The target was the endoribonuclease YbeY.

Target sequence: MIDLIARKRPPAGLRPALRASLSAAMQHFGGEEREVTVVLVGDPEIRALKLEHWGEDAATDVLSFPTWEPGDPFMPPHLGDIIISLDTAQRQAESRGHSLTREVALLASHGLTHLVGHDHPHAEGLGFEEGATGEDWQVFHDAWAAAQTGLPAGA

Starting nanobody (VHH), numbered sequentially along the chain: QVQLQESGGGLVQPGGSLRLSCAASGSIRRIIIMGWYRQDPGKGRELVALIYGGRNTNYAGSVKGRFTISRDNAKNTVYLEMSSLKPEDTAVYYCNAFIITRDRNVDQFWGQGTQVTVSS

Backbone model:
């Protein structure tokens, strides 16, 4: 179940597309009966969360607050919270040449993958030959592939 | 309307213990993070501890091993168990939370503060 909270009003169609897309990603991880909270905010809200609690914010499109601890043997009933800035997502969508709906779905799938206990190397600060590849990134790419099956045509 | 109410502060000797409580009340849909900050006179507020997702915690280095944060989700209450208290722990302690309200807003809330004084 996806509890979707919109602090900043999204375009028409985004909410149902995101619910369908993120449900497909949850099913991919075997979490279809779990709950996730997604909060759509602006840059001021997500920056406040990042600055107050992590102390550094070089780029903040999505924050994840998992309930699942490393070493827990069972997936919890509520996986946690995914906070997405619609302001940052809009800029990234424009830069990448796709819809805001698609960008938010991408960010949500990424956040969900963190909630289920995966992490990846930081793109910035890695060596010149490293990027968004390898096994650590593959789980994120697989989750996004699953999320895309839930998106409506043309999203 | 959301309110955060602290309690449990006071005067304690060095090496002593205190337990702070903070209860959140009002129009609450979901609490994302709760935590404790403290402020010395003439300084900014500094993070002491936070808790999210029930048991995920983060502590300032100066309090690790001495302070324990915990949360009762049913009561919307966060606790700070403070032990081995030192004079440098003397401060006003503020409860902080990021909360989704029932009208579907997300915002940051602060308590009024509770004084902790560690002195002989």
């Amino acid at each position: 179940m996806i509890d979707l909270i919109a602090r900043k009003r999204p375009p028409a169609g985004l909410r149902p597309a995101l619910r369908a897309s993120l449900s497909a990603a949850m099913q991919h991880f075997g979490g279809e009966e779990r709950e996730v909270t997604v909060v759509l905010v602006g840059d001021p809200e997500i920056r406040a969360l990042k600055l107050e609690h992590w102390g550094e914010d070089a780029a903040t499109d999505v924050l994840s607050f998992p309930t699942w601890e490393p070493g827990d043997p069972f997936m919890p009933p509520h996986l946690g919270d995914i906070i997405i800035s619609l302001d940052t997502a809009q800029r990234q969508a424009e830069s990448r040449g796709h819809s805001l709906t698609r960008e938010v779905a991408l960010l949500a799938s990424h956040g969900l993958t963190h909630l289920v206990g995966h992490d990846h190397p930081h793109a910035e600060g890695l060596g010149f030959e490293e990027g968004a590849t390898g096994e650590d990134w593959q789980v994120f790419h697989d989750a996004w592939a699953a999320a895309q099956t839930g998106l409506p045509a043309g999203a | 309307q959301v309110q955060l109410q602290e309690s449990g502060g006071g005067l304690v000797q060095p090496g002593g213990s205190l337990r702070l409580s903070c209860a959140a009340s009002g129009s609450i849909r979901r609490i994302i993070i709760m935590g404790w900050y403290r402020q010395d006179p003439g300084k900014g507020r500094e993070l002491v501890a936070l808790i999210y997702g029930g048991r995920n915690t983060n502590y300032a280095g100066s309090v690790k091993g001495r302070f324990t944060i915990s949360r009762d989700n049913a009561k919307n209450t966060v606790y700070l168990e403070m032990s081995s208290l030192k004079p440098e722990d003397t401060a006003v302690y503020y409860c902080n939370a990021f909360i989704i309200t029932r009208d579907r807003n997300v915002d940051q809330f602060w308590g009024q503060g509770t004084q902790v004084t560690v002195s002989s």

All structures here, and every gain, loss or neutral effect, are computational estimates rather than measurements.

Step 1, F98S in CDR3, was predicted to destabilize the complex severely. The binder's Phe98 had packed against Ala48, Leu49 and His53 of the target. With serine, no reliable binding pose emerged, probably because a small polar side chain could not cover this largely nonpolar patch. The starting design remained the reference.

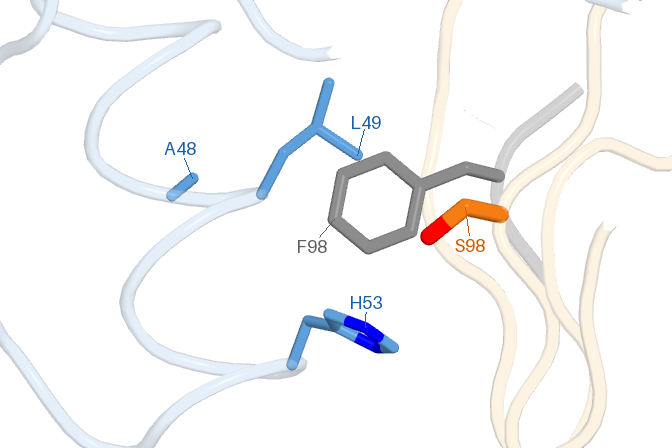
F98S beside target Ala48, Leu49 and His53, with the old side chain in gray, the new one in orange and target residues in blue. Dashes in these pictures mark polar contacts in a single prediction; a bond that most other predictions lack is treated as absent in the text.

Step 2, I33Q + Y52K, came out far behind in the prediction. Ile33 in CDR1 had rested on the target's His53 and Phe65, and Tyr52 in CDR2 on its Phe65 and Pro66. The variant could not be placed with confidence. Surrounding the target's Phe65 with polar and charged groups likely removed hydrophobic packing, though either edit could have been responsible.

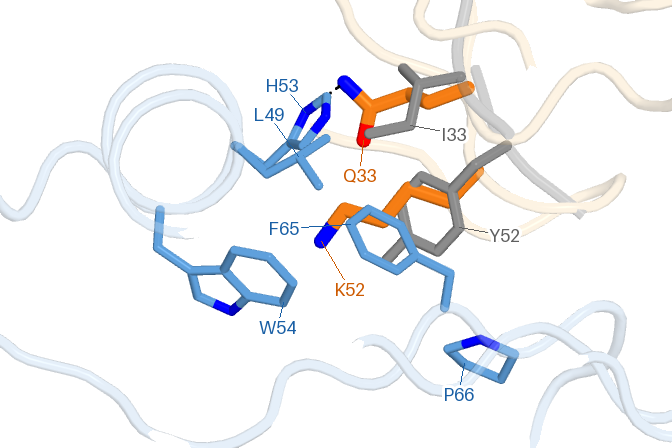
I33Q + Y52K with target Leu49, His53, Trp54, Phe65 and Pro66.

In step 3, R29L + N105D was expected to reduce affinity. In CDR1, Arg29 had formed a salt bridge with the target's Asp3 and leaned on its Ile5, whereas leucine made no lasting contact. In CDR3, Asp105 turned a hydrogen bond to the target's Arg7 into a salt bridge. That pairing apparently did not offset the losses, which included two CDR2 contacts with the target's Pro66.

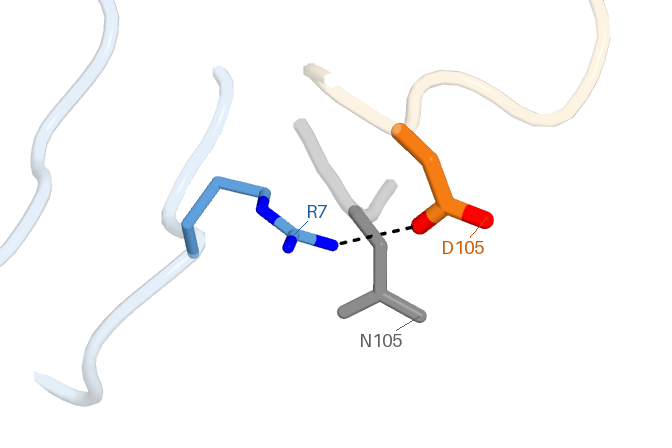
N105D next to target Arg7.

Step 4, L50M + R55Y, came out about level in the prediction and was not kept. Both edits lay in CDR2. Met50 packed on the target's His53 as leucine had. Tyr55 still lay against the target's Glu69 but gave up arginine's salt bridges to Glu69 and Asp72. Those bridges may have been worth little, or a new one between binder Asp107 and target Arg7 may have compensated.

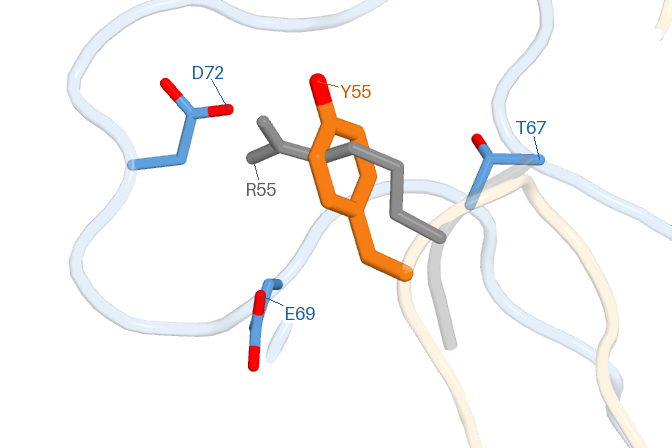
R55Y with target Thr67, Glu69 and Asp72.

Step 5, I33F, was predicted to stabilize the complex and became the reference. Phenylalanine kept the contact with the target's Phe65 and reached Leu49 in place of His53. The larger ring plausibly filled the space between these two hydrophobic side chains better. The binder's Asn58 and Gln108 also gained hydrogen bonds, while its Phe98 lost some packing.

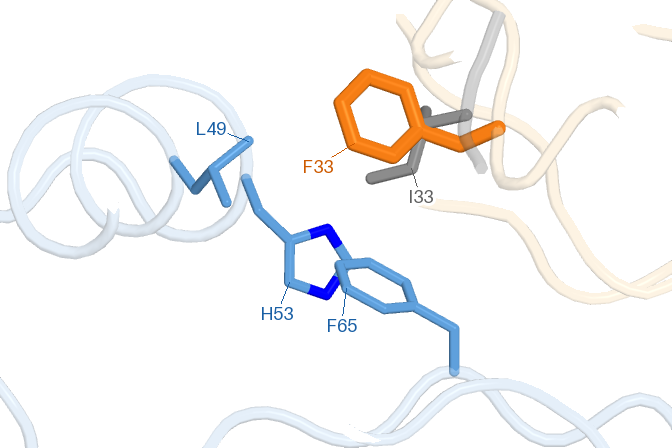
I33F among target Leu49, His53 and Phe65.

R30A, in step 6, came out behind in the prediction. Arg30 in CDR1 had formed a salt bridge with the target's Asp81, and had both packed on and hydrogen-bonded to its His78. Alanine held neither partner, which suggested that this site needed a long, positively charged side chain.

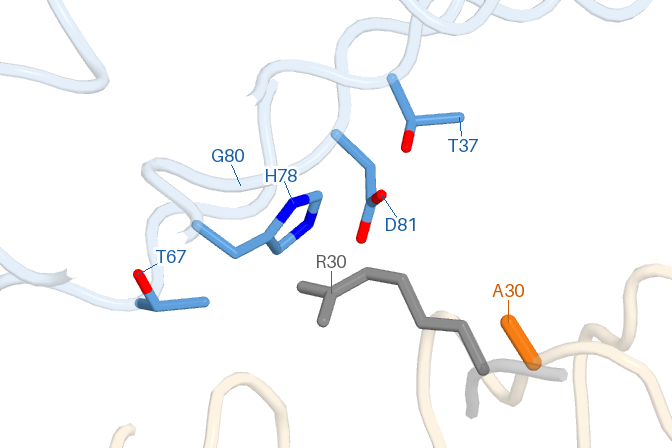
R30A with target Thr37, His78 and Asp81 among the surrounding residues.

Step 7 introduced G54Q + R104K, which was expected to enhance affinity, and both edits were carried into the reference. In CDR2, Gly54 had only grazed the target's Glu69, and glutamine did no more than brush Thr67. In CDR3, Lys104 preserved arginine's salt bridge to the target's Asp3 and added packing on Ile5, which the binder's Val106 now touched too. Better coverage of Ile5 may have helped, but the edits were not tested separately.

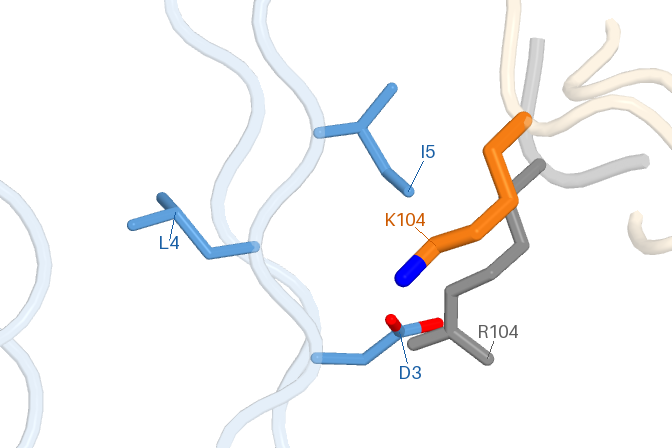
R104K beside target Asp3, Leu4 and Ile5.

For step 8, N56H + N58H, affinity was expected to stay about the same, and the reference stood. The binder's Asn56 had only skimmed the target loop from Pro66 to Glu69. Histidine packed against that loop and hydrogen-bonded to the backbone of Trp68. The binder's His58 kept asparagine's contact with target Trp54 and added His53. The richer contacts did not explain the flat result.

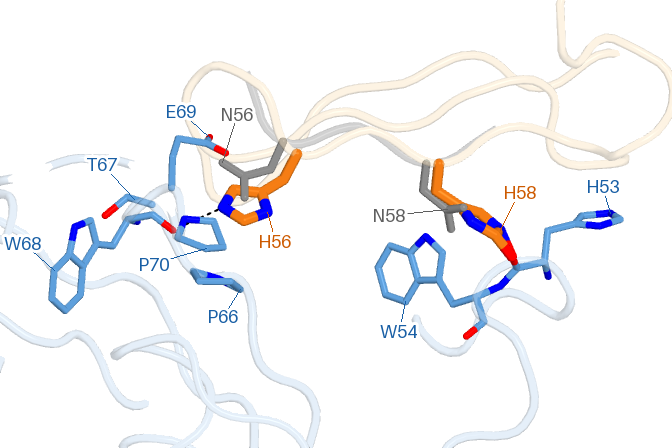
N56H + N58H with target His53, Trp54 and the stretch from Pro66 to Pro70.

Step 9, Y52N + G53A in CDR2, was predicted to destabilize the complex strongly. Tyr52 had covered the target's Phe65 and Pro66, but asparagine scarcely reached Pro66. Ala53, like the glycine before it, made only marginal contact. Loss of the aromatic ring was a likely cause, consistent with step 2, although replacing glycine could also have strained the loop.

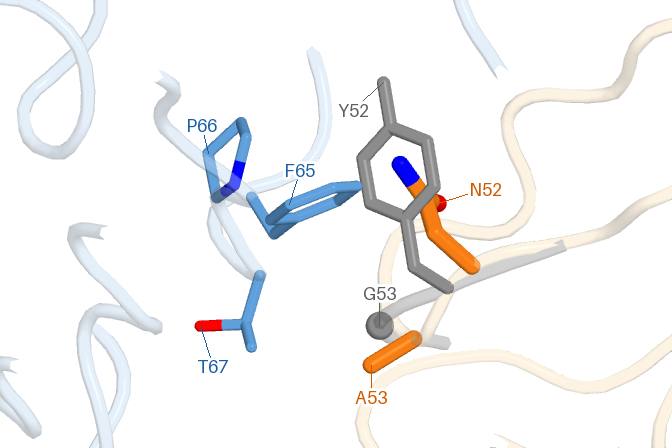
Y52N + G53A near target Phe65, Pro66 and Thr67.

With R30T in step 10, the design fell far behind in the prediction. Threonine lost all of arginine's contacts with the target's His78 and Asp81, and new hydrogen bonds to target Glu52 did not rescue it. A short polar side chain seemed no more able than alanine to supply the reach and charge.

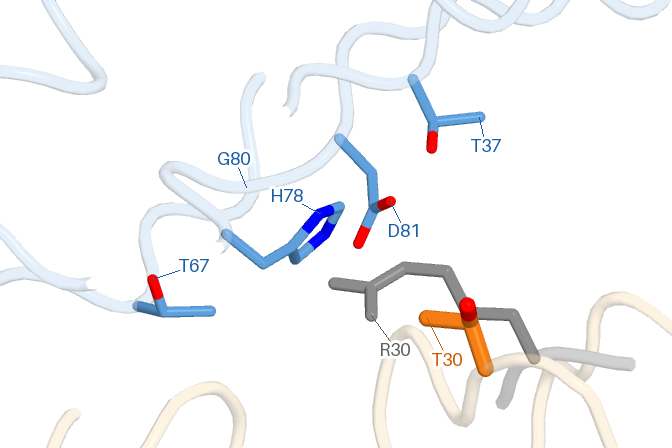
R30T with target Thr37, Thr67, His78, Gly80 and Asp81.

Step 11, the reversion F33I, was expected to reduce affinity sharply. Isoleucine still touched the target's Phe65 but no longer reached Leu49, and the binder's Phe98 and Val106 lost contacts as well. Together with step 5, this supported the idea that position 33 worked best when it spanned both hydrophobic residues.

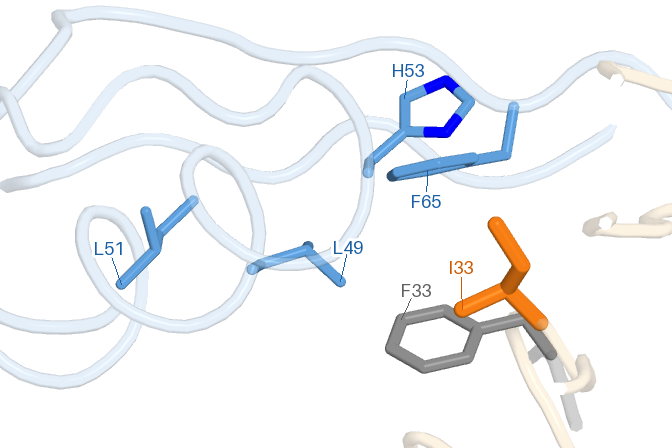
F33I among target Leu49, Leu51, His53 and Phe65.

In step 12, R29L + G53V was predicted to destabilize the complex greatly. The binder's Arg29 had paired with target Asp3, and its Gly53 had sat at the edge of target Pro66 and Thr67. No dependable pose was found afterwards. Leucine could not form the salt bridge, and a branched valine may have crowded the CDR2 turn, but their shares of the loss were unknown.

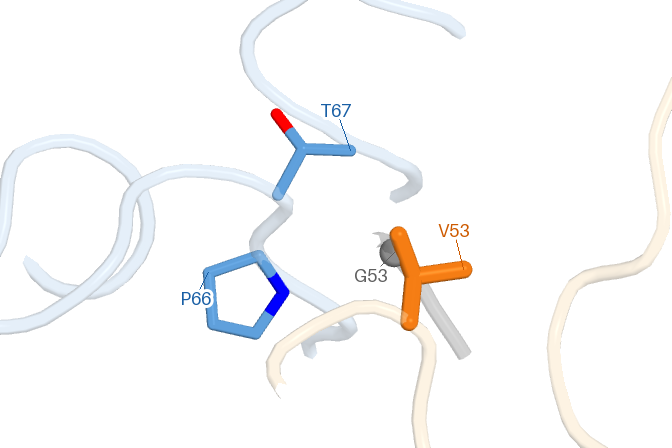
G53V beside target Pro66 and Thr67.

Step 13, R29S + G53N, came out far behind in the prediction. Ser29 lost the bridge to the target's Asp3 and found no other steady partner. Asn53 gained a hydrogen bond to the backbone of target Pro66 and packed on Thr67. Either these contacts were too little to repay the lost charge pair, or giving up glycine carried its own cost.

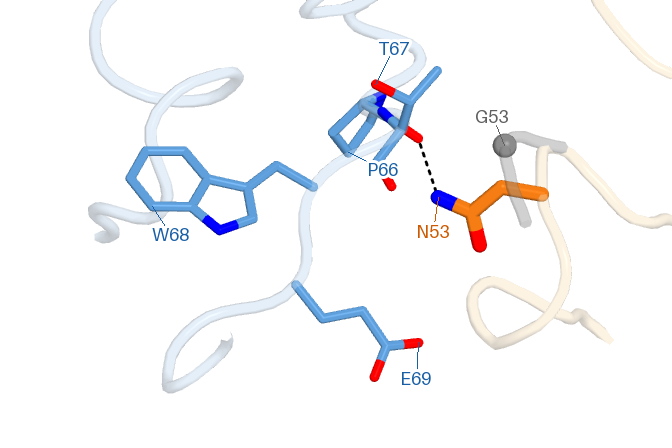
G53N with target Pro66, Thr67, Trp68 and Glu69.

R55S + N56T, in step 14, was expected to reduce affinity. Ser55 hydrogen-bonded to the target's Glu69 but lost arginine's packing there and both salt bridges. Thr56 retained only a faint contact with Glu69. Since tyrosine at position 55 had been tolerated in step 4, lost bulk against this loop may have mattered more than lost charge, although neither step isolated the position.

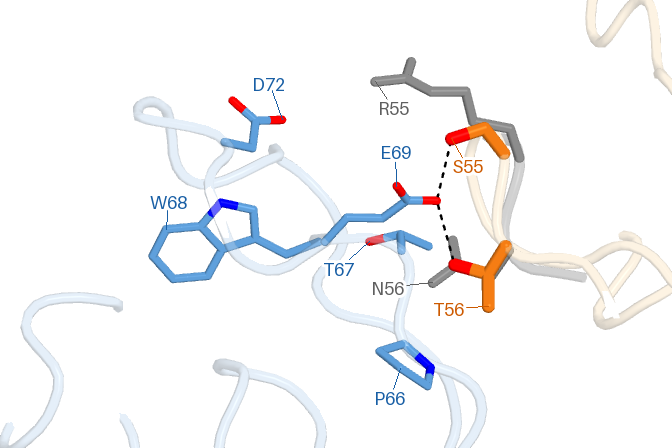
R55S + N56T along target Pro66 to Glu69, with Asp72.

Step 15, R30Y + Q108F, was predicted to destabilize the complex heavily. Tyr30 still packed on the target's His78 and Asp81, but offered Asp81 a neutral hydrogen bond instead of a salt bridge and lost the bond to His78. In CDR3, Phe108 packed on target Ala48 and Leu49 while giving up glutamine's hydrogen bond to the Ala48 backbone. The result fitted a need for charge at position 30, though the second edit may have contributed.

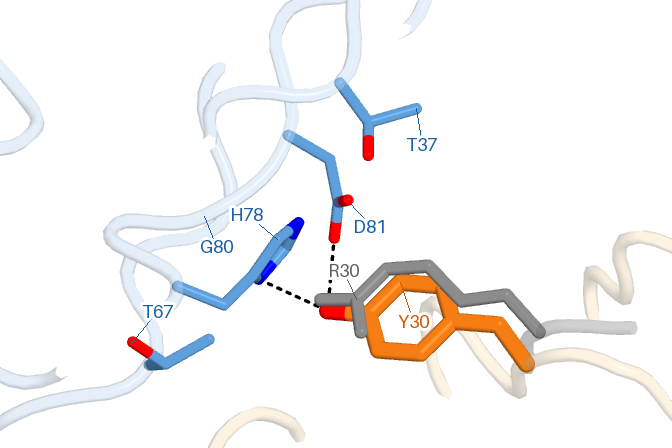
R30Y with target Thr37, Thr67, His78, Gly80 and Asp81.

Step 16, N56H + F98Y, came out ahead in the prediction, and both edits were kept. His56 replaced asparagine's glancing contacts with packing on the target's Pro66 and a hydrogen bond to the Trp68 backbone. Its neighbors Gln54 and Arg55 gained backbone hydrogen bonds to target Glu69. Tyr98 stayed on target Leu49 and lost Ile83, while its hydroxyl could now bond to Glu45. N56H had been part of a neutral pair in step 8, which hinted at a role for Tyr98 without establishing one.

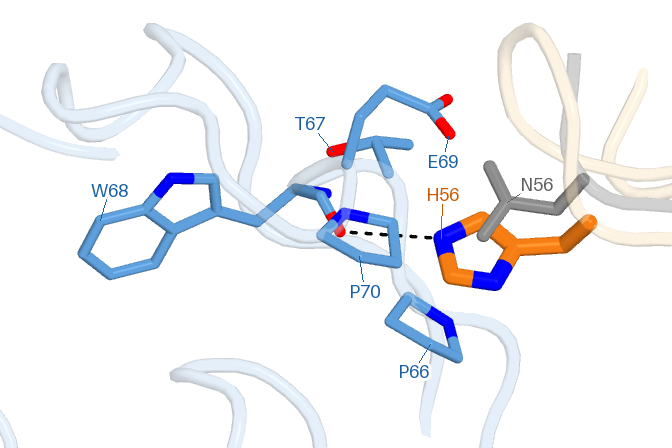
N56H against the target loop from Pro66 to Pro70.

The best design carried I33F + G54Q + N56H + F98Y + R104K. It came out far ahead of the start in the prediction, with a modelled interface of moderate confidence.

Final sequence: QVQLQESGGGLVQPGGSLRLSCAASGSIRRIIFMGWYRQDPGKGRELVALIYGQRHTNYAGSVKGRFTISRDNAKNTVYLEMSSLKPEDTAVYYCNAYIITRDKNVDQFWGQGTQVTVSS

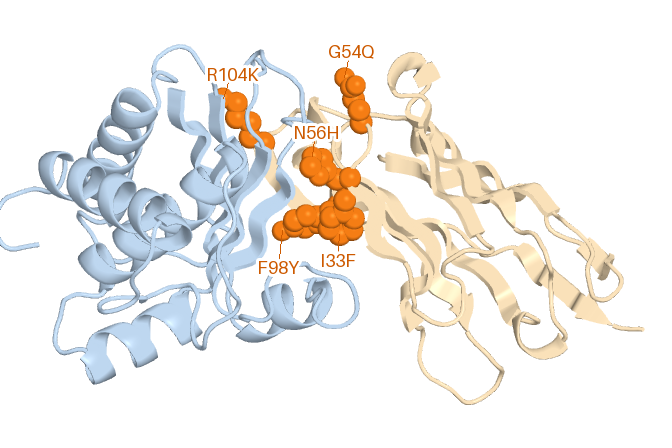
The whole final complex, with the target in pale blue, the binder in pale orange and the side chains that differ from the start as orange spheres.

The predictions favored aromatic side chains over the target's Leu49, Phe65 and Pro66: phenylalanine at binder position 33, tyrosine at 52, and phenylalanine or tyrosine at 98. Beside this hydrophobic core, they favored Arg30 facing the target's Asp81 and His78. Arg29 opposite target Asp3 also appeared useful, though it was only ever changed alongside another residue. Along the target loop from Pro66 to Glu69, the preferred design used Gln54, Arg55 and His56 for packing and backbone hydrogen bonds, with charge at 55 seemingly optional.

The changes to avoid, by these predictions, were shrinking the aromatic residues, removing the CDR1 arginines and, less certainly, replacing the binder's Gly53. Added contacts at the edges did not make up for such losses.